# Substitutions in a nanobody against a dehydratase

The starting design is a nanobody modelled against 4a-hydroxytetrahydrobiopterin dehydratase from Ottowia. All structures and binding effects here are computational predictions, not experimental measurements.

Target sequence: MSTLPGWRTTTLNAAPAIEKHWRLPGFRQAMALAQAVADLAEQLNHHPDLLVSYGHCTVRWTTHDAGGVTALDLDAARHTDALAERLGATAHTA

Starting nanobody: QVQLVESGGGLVQAGGSLRLSCAASGRTISNYPVGWFRQAPGKERDIVAAIYSRGGDTYYADSVKGRFTISRDNAKNTVYLQMNSLKPEDTAVYYCNAARYPPRGGPRDFSWGQGTQVTVSS

Modelled complex:
Amino acid sequence: MSTLPGWRTTTLNAAPAIEKHWRLPGFRQAMALAQAVADLAEQLNHHPDLLVSYGHCTVRWTTHDAGGVTALDLDAARHTDALAERLGATAHTA
Amino acid sequence: QVQLVESGGGLVQAGGSLRLSCAASGRTISNYPVGWFRQAPGKERDIVAAIYSRGGDTYYADSVKGRFTISRDNAKNTVYLQMNSLKPEDTAVYYCNAARYPPRGGPRDFSWGQGTQVTVSS
Repeated sequence: MSTLPGWRTTTLNAAPAIEKHWRLPGFRQAMALAQAVADLAEQLNHHPDLLVSYGHCTVRWTTHDAGGVTALDLDAARHTDALAERLGATAHTA
Repeated sequence: QVQLVESGGGLVQAGGSLRLSCAASGRTISNYPVGWFRQAPGKERDIVAAIYSRGGDTYYADSVKGRFTISRDNAKNTVYLQMNSLKPEDTAVYYCNAARYPPRGGPRDFSWGQGTQVTVSS
């Protein structure tokens, strides 16, 4: 069954990407999710764009040297969802 | 390094079935996430389905859920897309992609095949 609910296609620097938004109670919690994703990115040696604002964290995955989304980004998104679930984040915009 | 060849496309009547294959050579892709993508004329390449590197977890775009099944046969170094209940809007060139996370200090390793045409007639 599909495991990428709420991930949507968008453009980053003229390249396709997938992104998802999470809601959290406040800025510190949003930063905690971003930090967990940063740790994941270091483990994978594949890095997303992260945007943190009060109560929100946005994660964007793409493969720049491939010119867009590859299977690697879909796999990274799956890992991101697992981290967000553990941290109690709620997907916010489908 | 890794070469991918898609096959199994063709012309099929609406409601019919096709099985696409993505055969890899040069490198074993058993631990690679593999995705199927499609591109219709004049449109952007869309995500169709993916099978992740471990556990057999899969992803399907909403437009194909319940109709398409992705699977992996590691003995044949091949990933399949079983397409059932085909519709005219499934008409596109289908591409597979295999990619792995780069080793520390190394370049990304990803590959696309050349594509296989699927045409679904009314």

Residues are numbered sequentially along each chain, not by an antibody scheme.

The nanobody lies against a target helix bearing A71, L72, L74, D75 and R78, touching it with P33 in CDR1 and A50 and Y52 in CDR2. Framework residues F37 and I47 cover the target's V69, while CDR3 reaches the target's L44, N45, H46, D65 and A66. Each new design is compared with the working design, the best so far, which is initially the starting nanobody.

## Y52M and S53A

Q: Do Y52M and S53A weaken or strengthen the predicted grip?

A: Neither; it is essentially unchanged. In CDR2, tyrosine 52 rests on the target's L74, D75 and R78, whereas flexible methionine meets A71 and D75. Alanine 53 loses serine's faint touch on D75. The ring and hydroxyls appear dispensable, and neither substitution is kept.

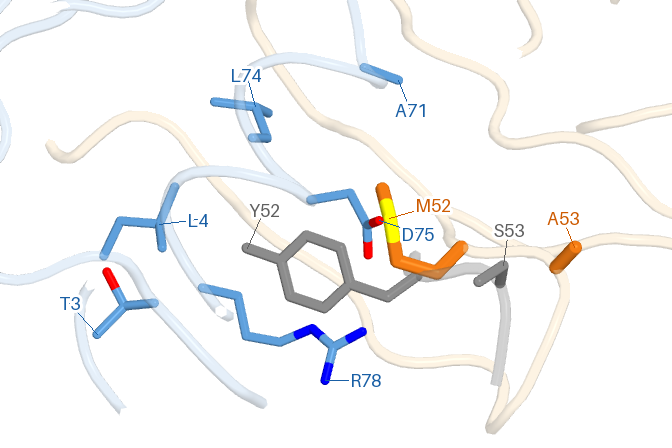
Y52M and S53A near target A71, L74, D75 and R78, with old side chains gray, new ones orange and target residues blue. Only one of the repeated predictions is pictured each time, with dashes for its possible hydrogen bonds; the description keeps to bonds found in a majority of the models.

## D57Q

Q: Is D57Q a predicted gain or loss for binding?

A: Seemingly a wash. CDR2's aspartate only grazes the target's R78, and the longer glutamine hydrogen bonds to it. Giving up a negative charge near arginine may offset that bond. D57 stays.

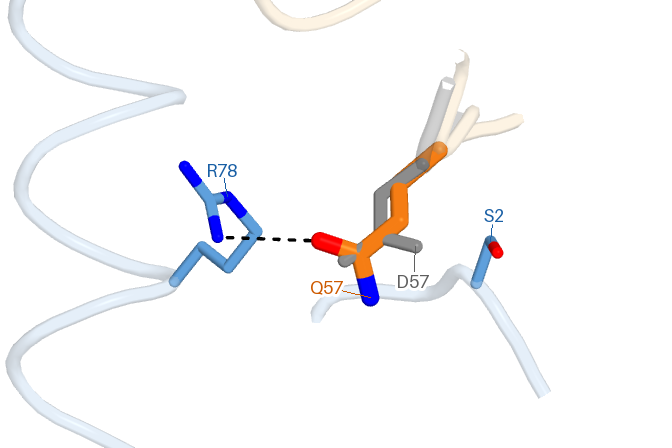
D57Q with target S2 and R78.

## P33L and V34F

Q: Is modelled binding worse or better with P33L and V34F?

A: Neither. In CDR1, leucine meets the same target residues as proline, A71 and D75, and phenylalanine only brushes A71, as valine does. Contacts shift elsewhere, but the added bulk brings no net benefit and is not retained.

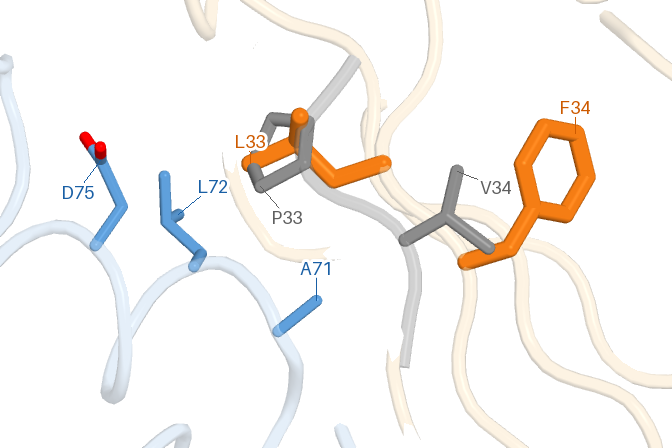
P33L and V34F near target A71, L72 and D75.

## N97S

Q: What happens to predicted binding with N97S?

A: It gets weaker. This CDR3 asparagine sits against the target's T70 and hydrogen bonds to the backbone of A71. With serine, the complex cannot be placed reliably; the shorter side chain may fail to reach that backbone. N97 stays.

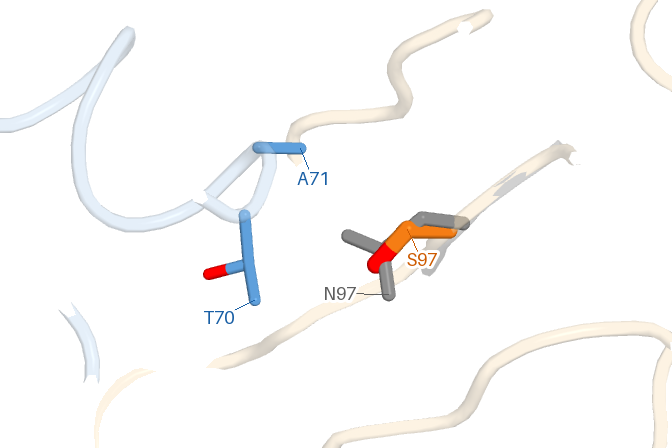
N97S laid onto the earlier design's pose, beside target T70 and A71.

## Y101Q

Q: Does Y101Q loosen or tighten the computed grip?

A: It is essentially unchanged. CDR3's tyrosine nestles among the target's L44, H46, L72 and D75, hydrogen bonding to D75 and the A76 backbone. Glutamine touches only N45. The contacts do not explain why losing so much costs so little. Y101 remains.

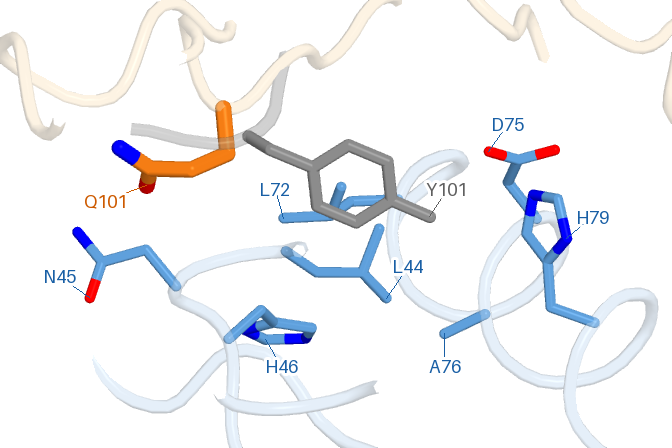
Y101Q among target L44, N45, H46, L72 and D75.

## Y59M and Y101R

Q: Are Y59M and Y101R a gain or a loss in the prediction?

A: Seemingly neither. Methionine extends CDR2 position 59 from the target's L4 to T3 and L74 as well. Arginine 101 lies against the target's N45 and L72 without tyrosine's hydrogen bonds. The effects may cancel or both be small, and neither is adopted.

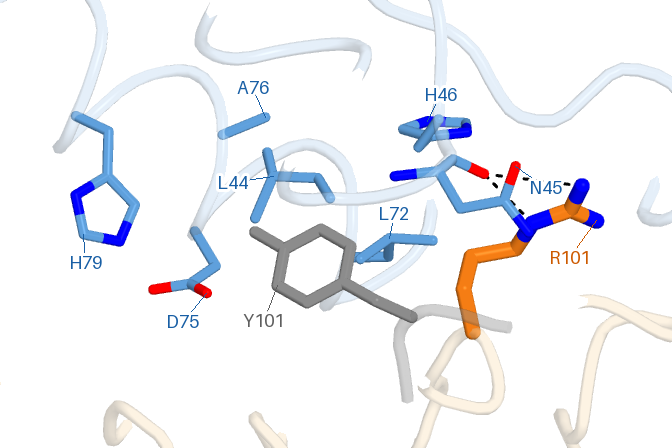
Y101R near target N45, H46, L72 and D75.

## G35R and R100D

Q: Is binding expected to be worse or better with G35R and R100D?

A: Far worse. CDR1's G35 lightly touches the target's A71, and CDR3's R100 skims L72. The variant has no dependable pose. Arginine may crowd the helix, or the charge reversal at 100 may disturb CDR3; the pair cannot separate these causes. Both are discarded.

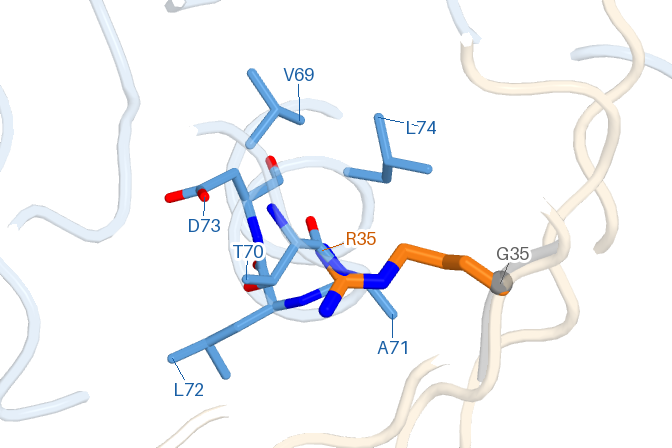
G35R laid onto the earlier design's pose, near target T70, A71 and L74.

## T58I and R108H

Q: What happens to modelled binding with T58I and R108H?

A: It weakens. CDR2's T58 hardly meets the target's first residues, while CDR3's R108 hydrogen bonds to H46 and forms a salt bridge with D65. The variant's placement is uncertain. Shorter, mostly neutral histidine may not span that site, though isoleucine could also be responsible. Neither is kept.

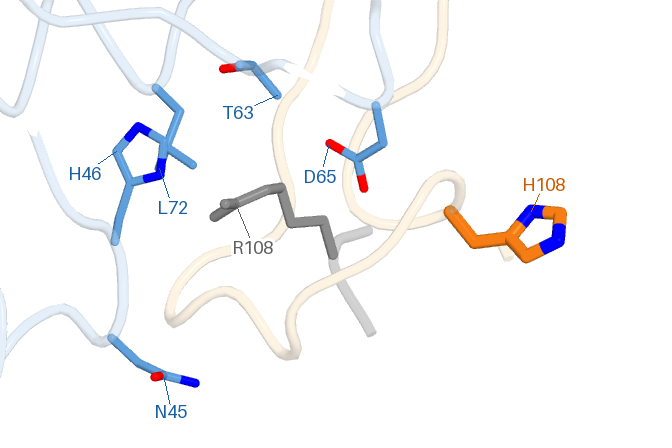
R108H laid onto the earlier design's pose, near target H46, D65 and L72.

## F110Y

Q: Does F110Y weaken or strengthen the predicted hold?

A: Neither. Both rings at this CDR3 position lie on the target's D65 and A66. Tyrosine adds a hydrogen bond to the D65 backbone, which may merely replace one to water. The working design is unchanged.

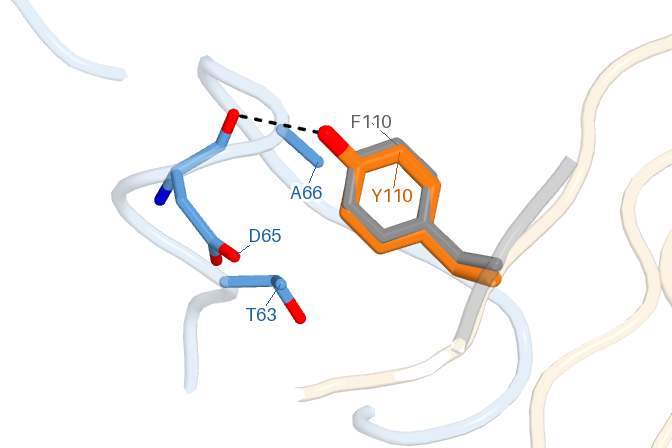
F110Y beside target T63, D65 and A66.

## Y59V

Q: Is Y59V a computed gain or loss?

A: Seemingly a wash. Valine keeps tyrosine's contact with the target's L4 and adds T3. This part of CDR2 appears not to need an aromatic ring, but valine is not adopted.

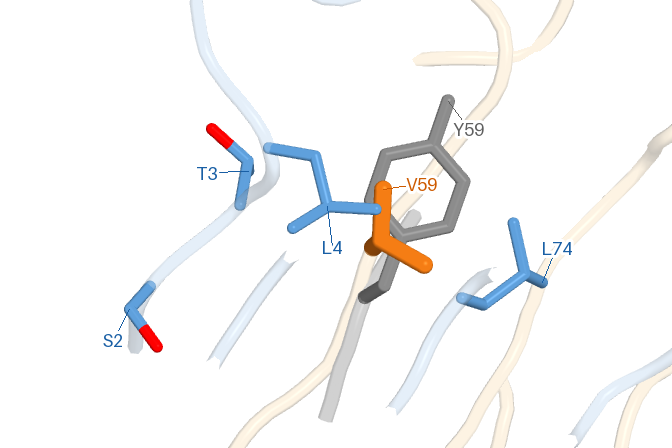
Y59V near target S2, T3, L4 and L74.

## G105N

Q: Is predicted binding worse or better with G105N?

A: Neither. Glycine and asparagine both lack steady target contact at this CDR3 position, so the new amide has no partner across the interface. G105 stays.

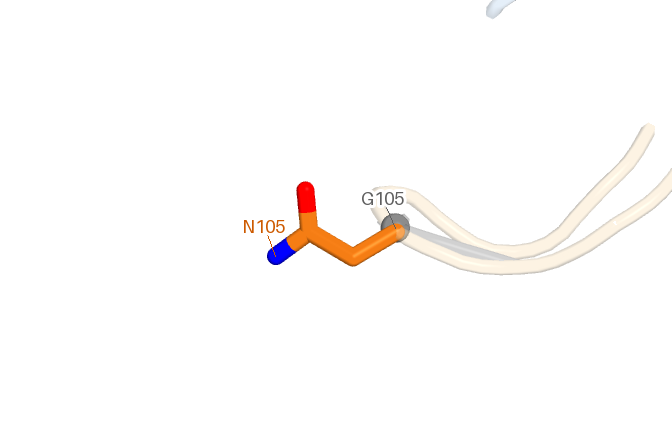
G105N, with no target residue close enough to draw.

## G35P

Q: What is binding expected to do with G35P?

A: It gets far weaker. Glycine only brushes the target's A71, yet proline leaves no reliable pose. Proline adds bulk, restricts the backbone and removes a backbone hydrogen bond donor. Together with the arginine variant, this suggests that position 35 needs glycine's small size or flexibility. G35 is retained.

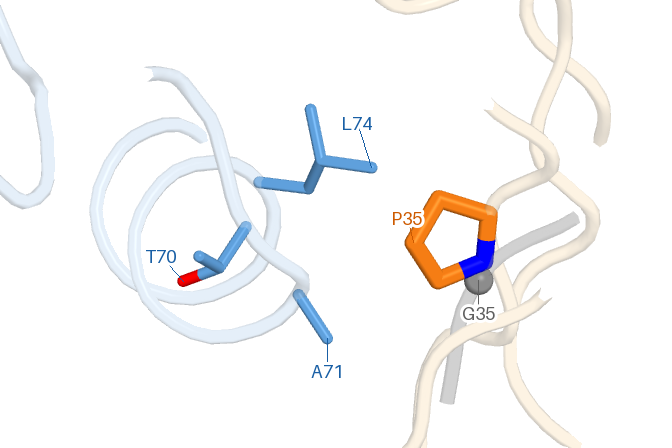
G35P near target T70, A71 and L74.

## Y59D

Q: Does Y59D weaken or strengthen the modelled grip?

A: It strengthens it. Aspartate touches the target's L4, as tyrosine does, while the nanobody's I47 gains target T3 and its W112 gains T70. Since valine makes no difference here, charge may matter more than size, although these contacts do not show how. Y59D enters the working design.

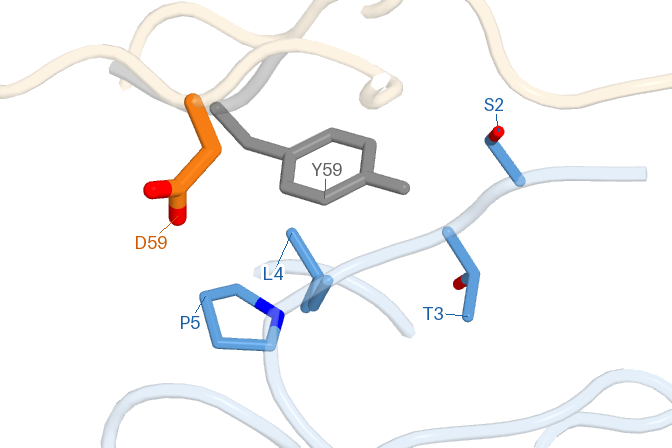
Y59D beside target S2, T3, L4 and P5.

## R108Y and F110I

Q: Are R108Y and F110I a predicted gain or loss?

A: Seemingly a gain. Tyrosine 108 gives up arginine's salt bridge with the target's D65 but keeps the H46 hydrogen bond and fits against H46, T63, D65 and L72. Isoleucine 110 keeps target A66 and releases D65. The backbones of the nanobody's P102 and P103 now hydrogen bond to target N45, suggesting a better seated CDR3. The credit belongs to the pair, and both join the working design.

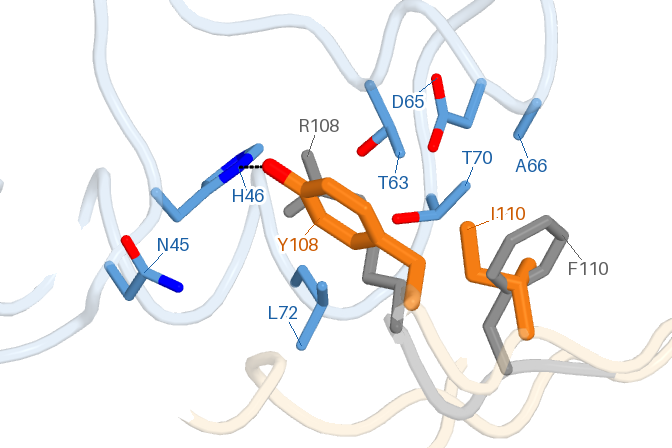
R108Y and F110I near target H46, T63, D65, A66 and L72.

## Y52G

Q: Is computed binding worse or better with Y52G?

A: Better. In the working design, tyrosine covers the target's L74, D75 and R78 and hydrogen bonds to the L74 backbone. Glycine only skims D75 and R78. However, the nanobody's P33 gains target L72, F37 gains L74, and D46 gains S2. Removing the side chain may let the surfaces settle closer. Y52G is carried forward.

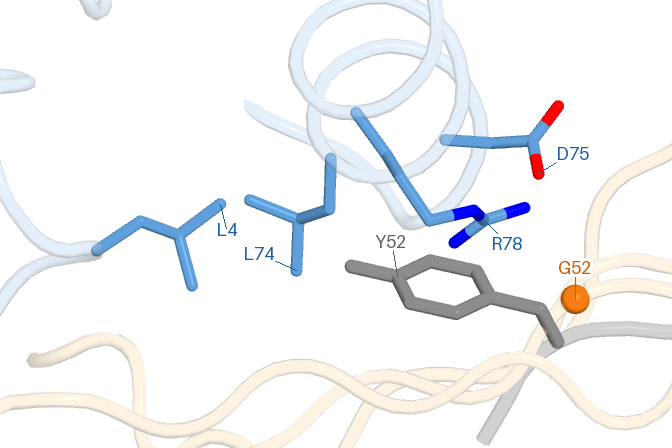
Y52G beside target L74, D75 and R78.

## Y108S

Q: What happens to predicted binding with Y108S?

A: It gets weaker. Serine loses tyrosine's hydrogen bond to the target's H46 and all its packing, and the nanobody's P33 slips off target L72. A hydroxyl apparently needs the ring's reach and surface to be useful here. Y108 stays.

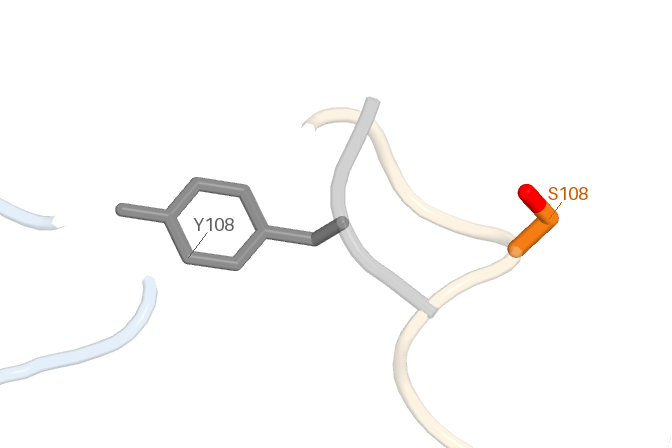
Y108S with the old binder laid onto the new pose and no target residue close enough to draw.

## A50F

Q: Does A50F loosen or tighten the expected grip?

A: It loosens it. CDR2's alanine touches only the target's L74, while phenylalanine also reaches A71, D75 and R78. But the nanobody's P33 loses A71 and L72, and its F37 loses L74. The ring probably props the surfaces apart. A50 remains.

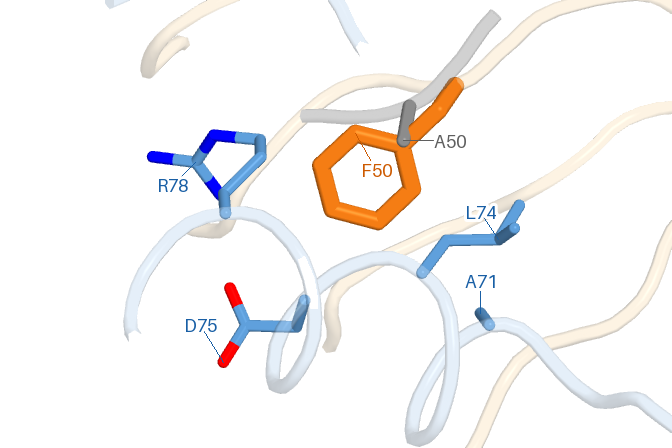
A50F against target A71, L74, D75 and R78.

## G52L and Y108R

Q: Are G52L and Y108R a modelled gain or loss?

A: Seemingly a loss. Leucine presses on the target's D75 and R78, which glycine only skims. Arginine keeps the H46 hydrogen bond and restores the D65 salt bridge, but leaves L72. The nanobody's I47 also loses a backbone hydrogen bond with target S2, D57 loses R78, and I110 loses A66. Either substitution could be responsible, and neither is kept.

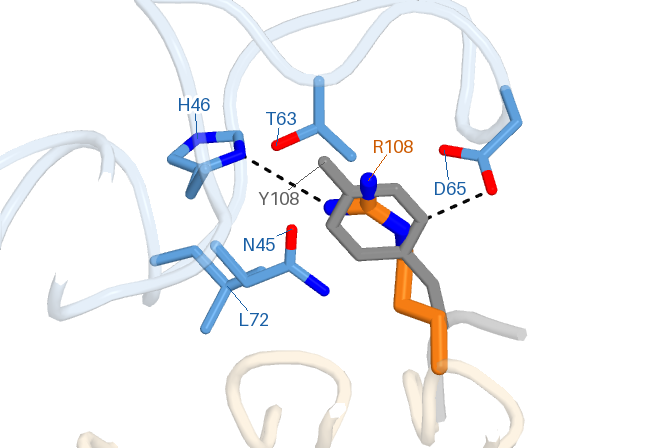
Y108R near target H46, T63, D65 and L72.

## The resulting design

The best design carries Y52G, Y59D, R108Y and F110I. It is predicted to bind far better than the start, with a confidently modelled interface.

Final nanobody: QVQLVESGGGLVQAGGSLRLSCAASGRTISNYPVGWFRQAPGKERDIVAAIGSRGGDTDYADSVKGRFTISRDNAKNTVYLQMNSLKPEDTAVYYCNAARYPPRGGPYDISWGQGTQVTVSS

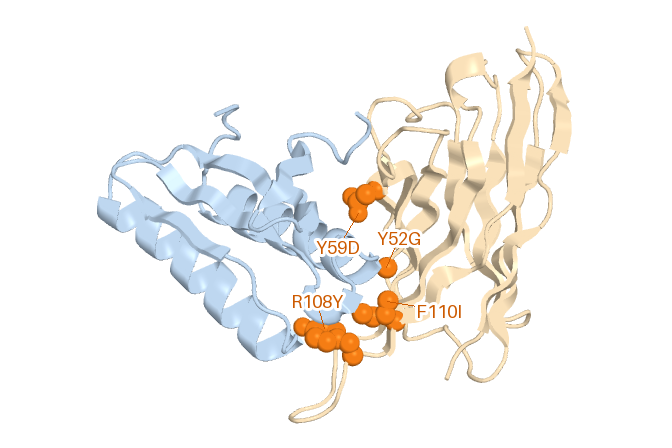
The whole final complex, with the target pale blue, the binder pale orange and side chains that differ from the start as orange spheres.

## What this target wants from a binder

The predictions favor a close fit against the target helix around A71 and L74. The nanobody's P33, F37 and I47 supply nonpolar packing, with small residues at 35, 50 and 52 apparently leaving room. Acidic side chains suit the target's R78, which forms salt bridges with the nanobody's D57 and D59 in the final model. The backbone of I47 also hydrogen bonds to the target's S2.

In CDR3, the predictions favor asparagine at 97 for the target's A71 backbone, and tyrosine at 108, paired with isoleucine at 110, for the patch formed by H46, T63, D65, A66 and L72. The backbones of P102 and P103 hold target N45. The nanobody's Y101 makes extensive contact but tolerates replacement in the starting design.

The predictions argue against proline at 35, a bulky ring at 50, and serine at 97 or 108. An extra contact is not enough by itself, particularly when it displaces the packing of neighboring residues.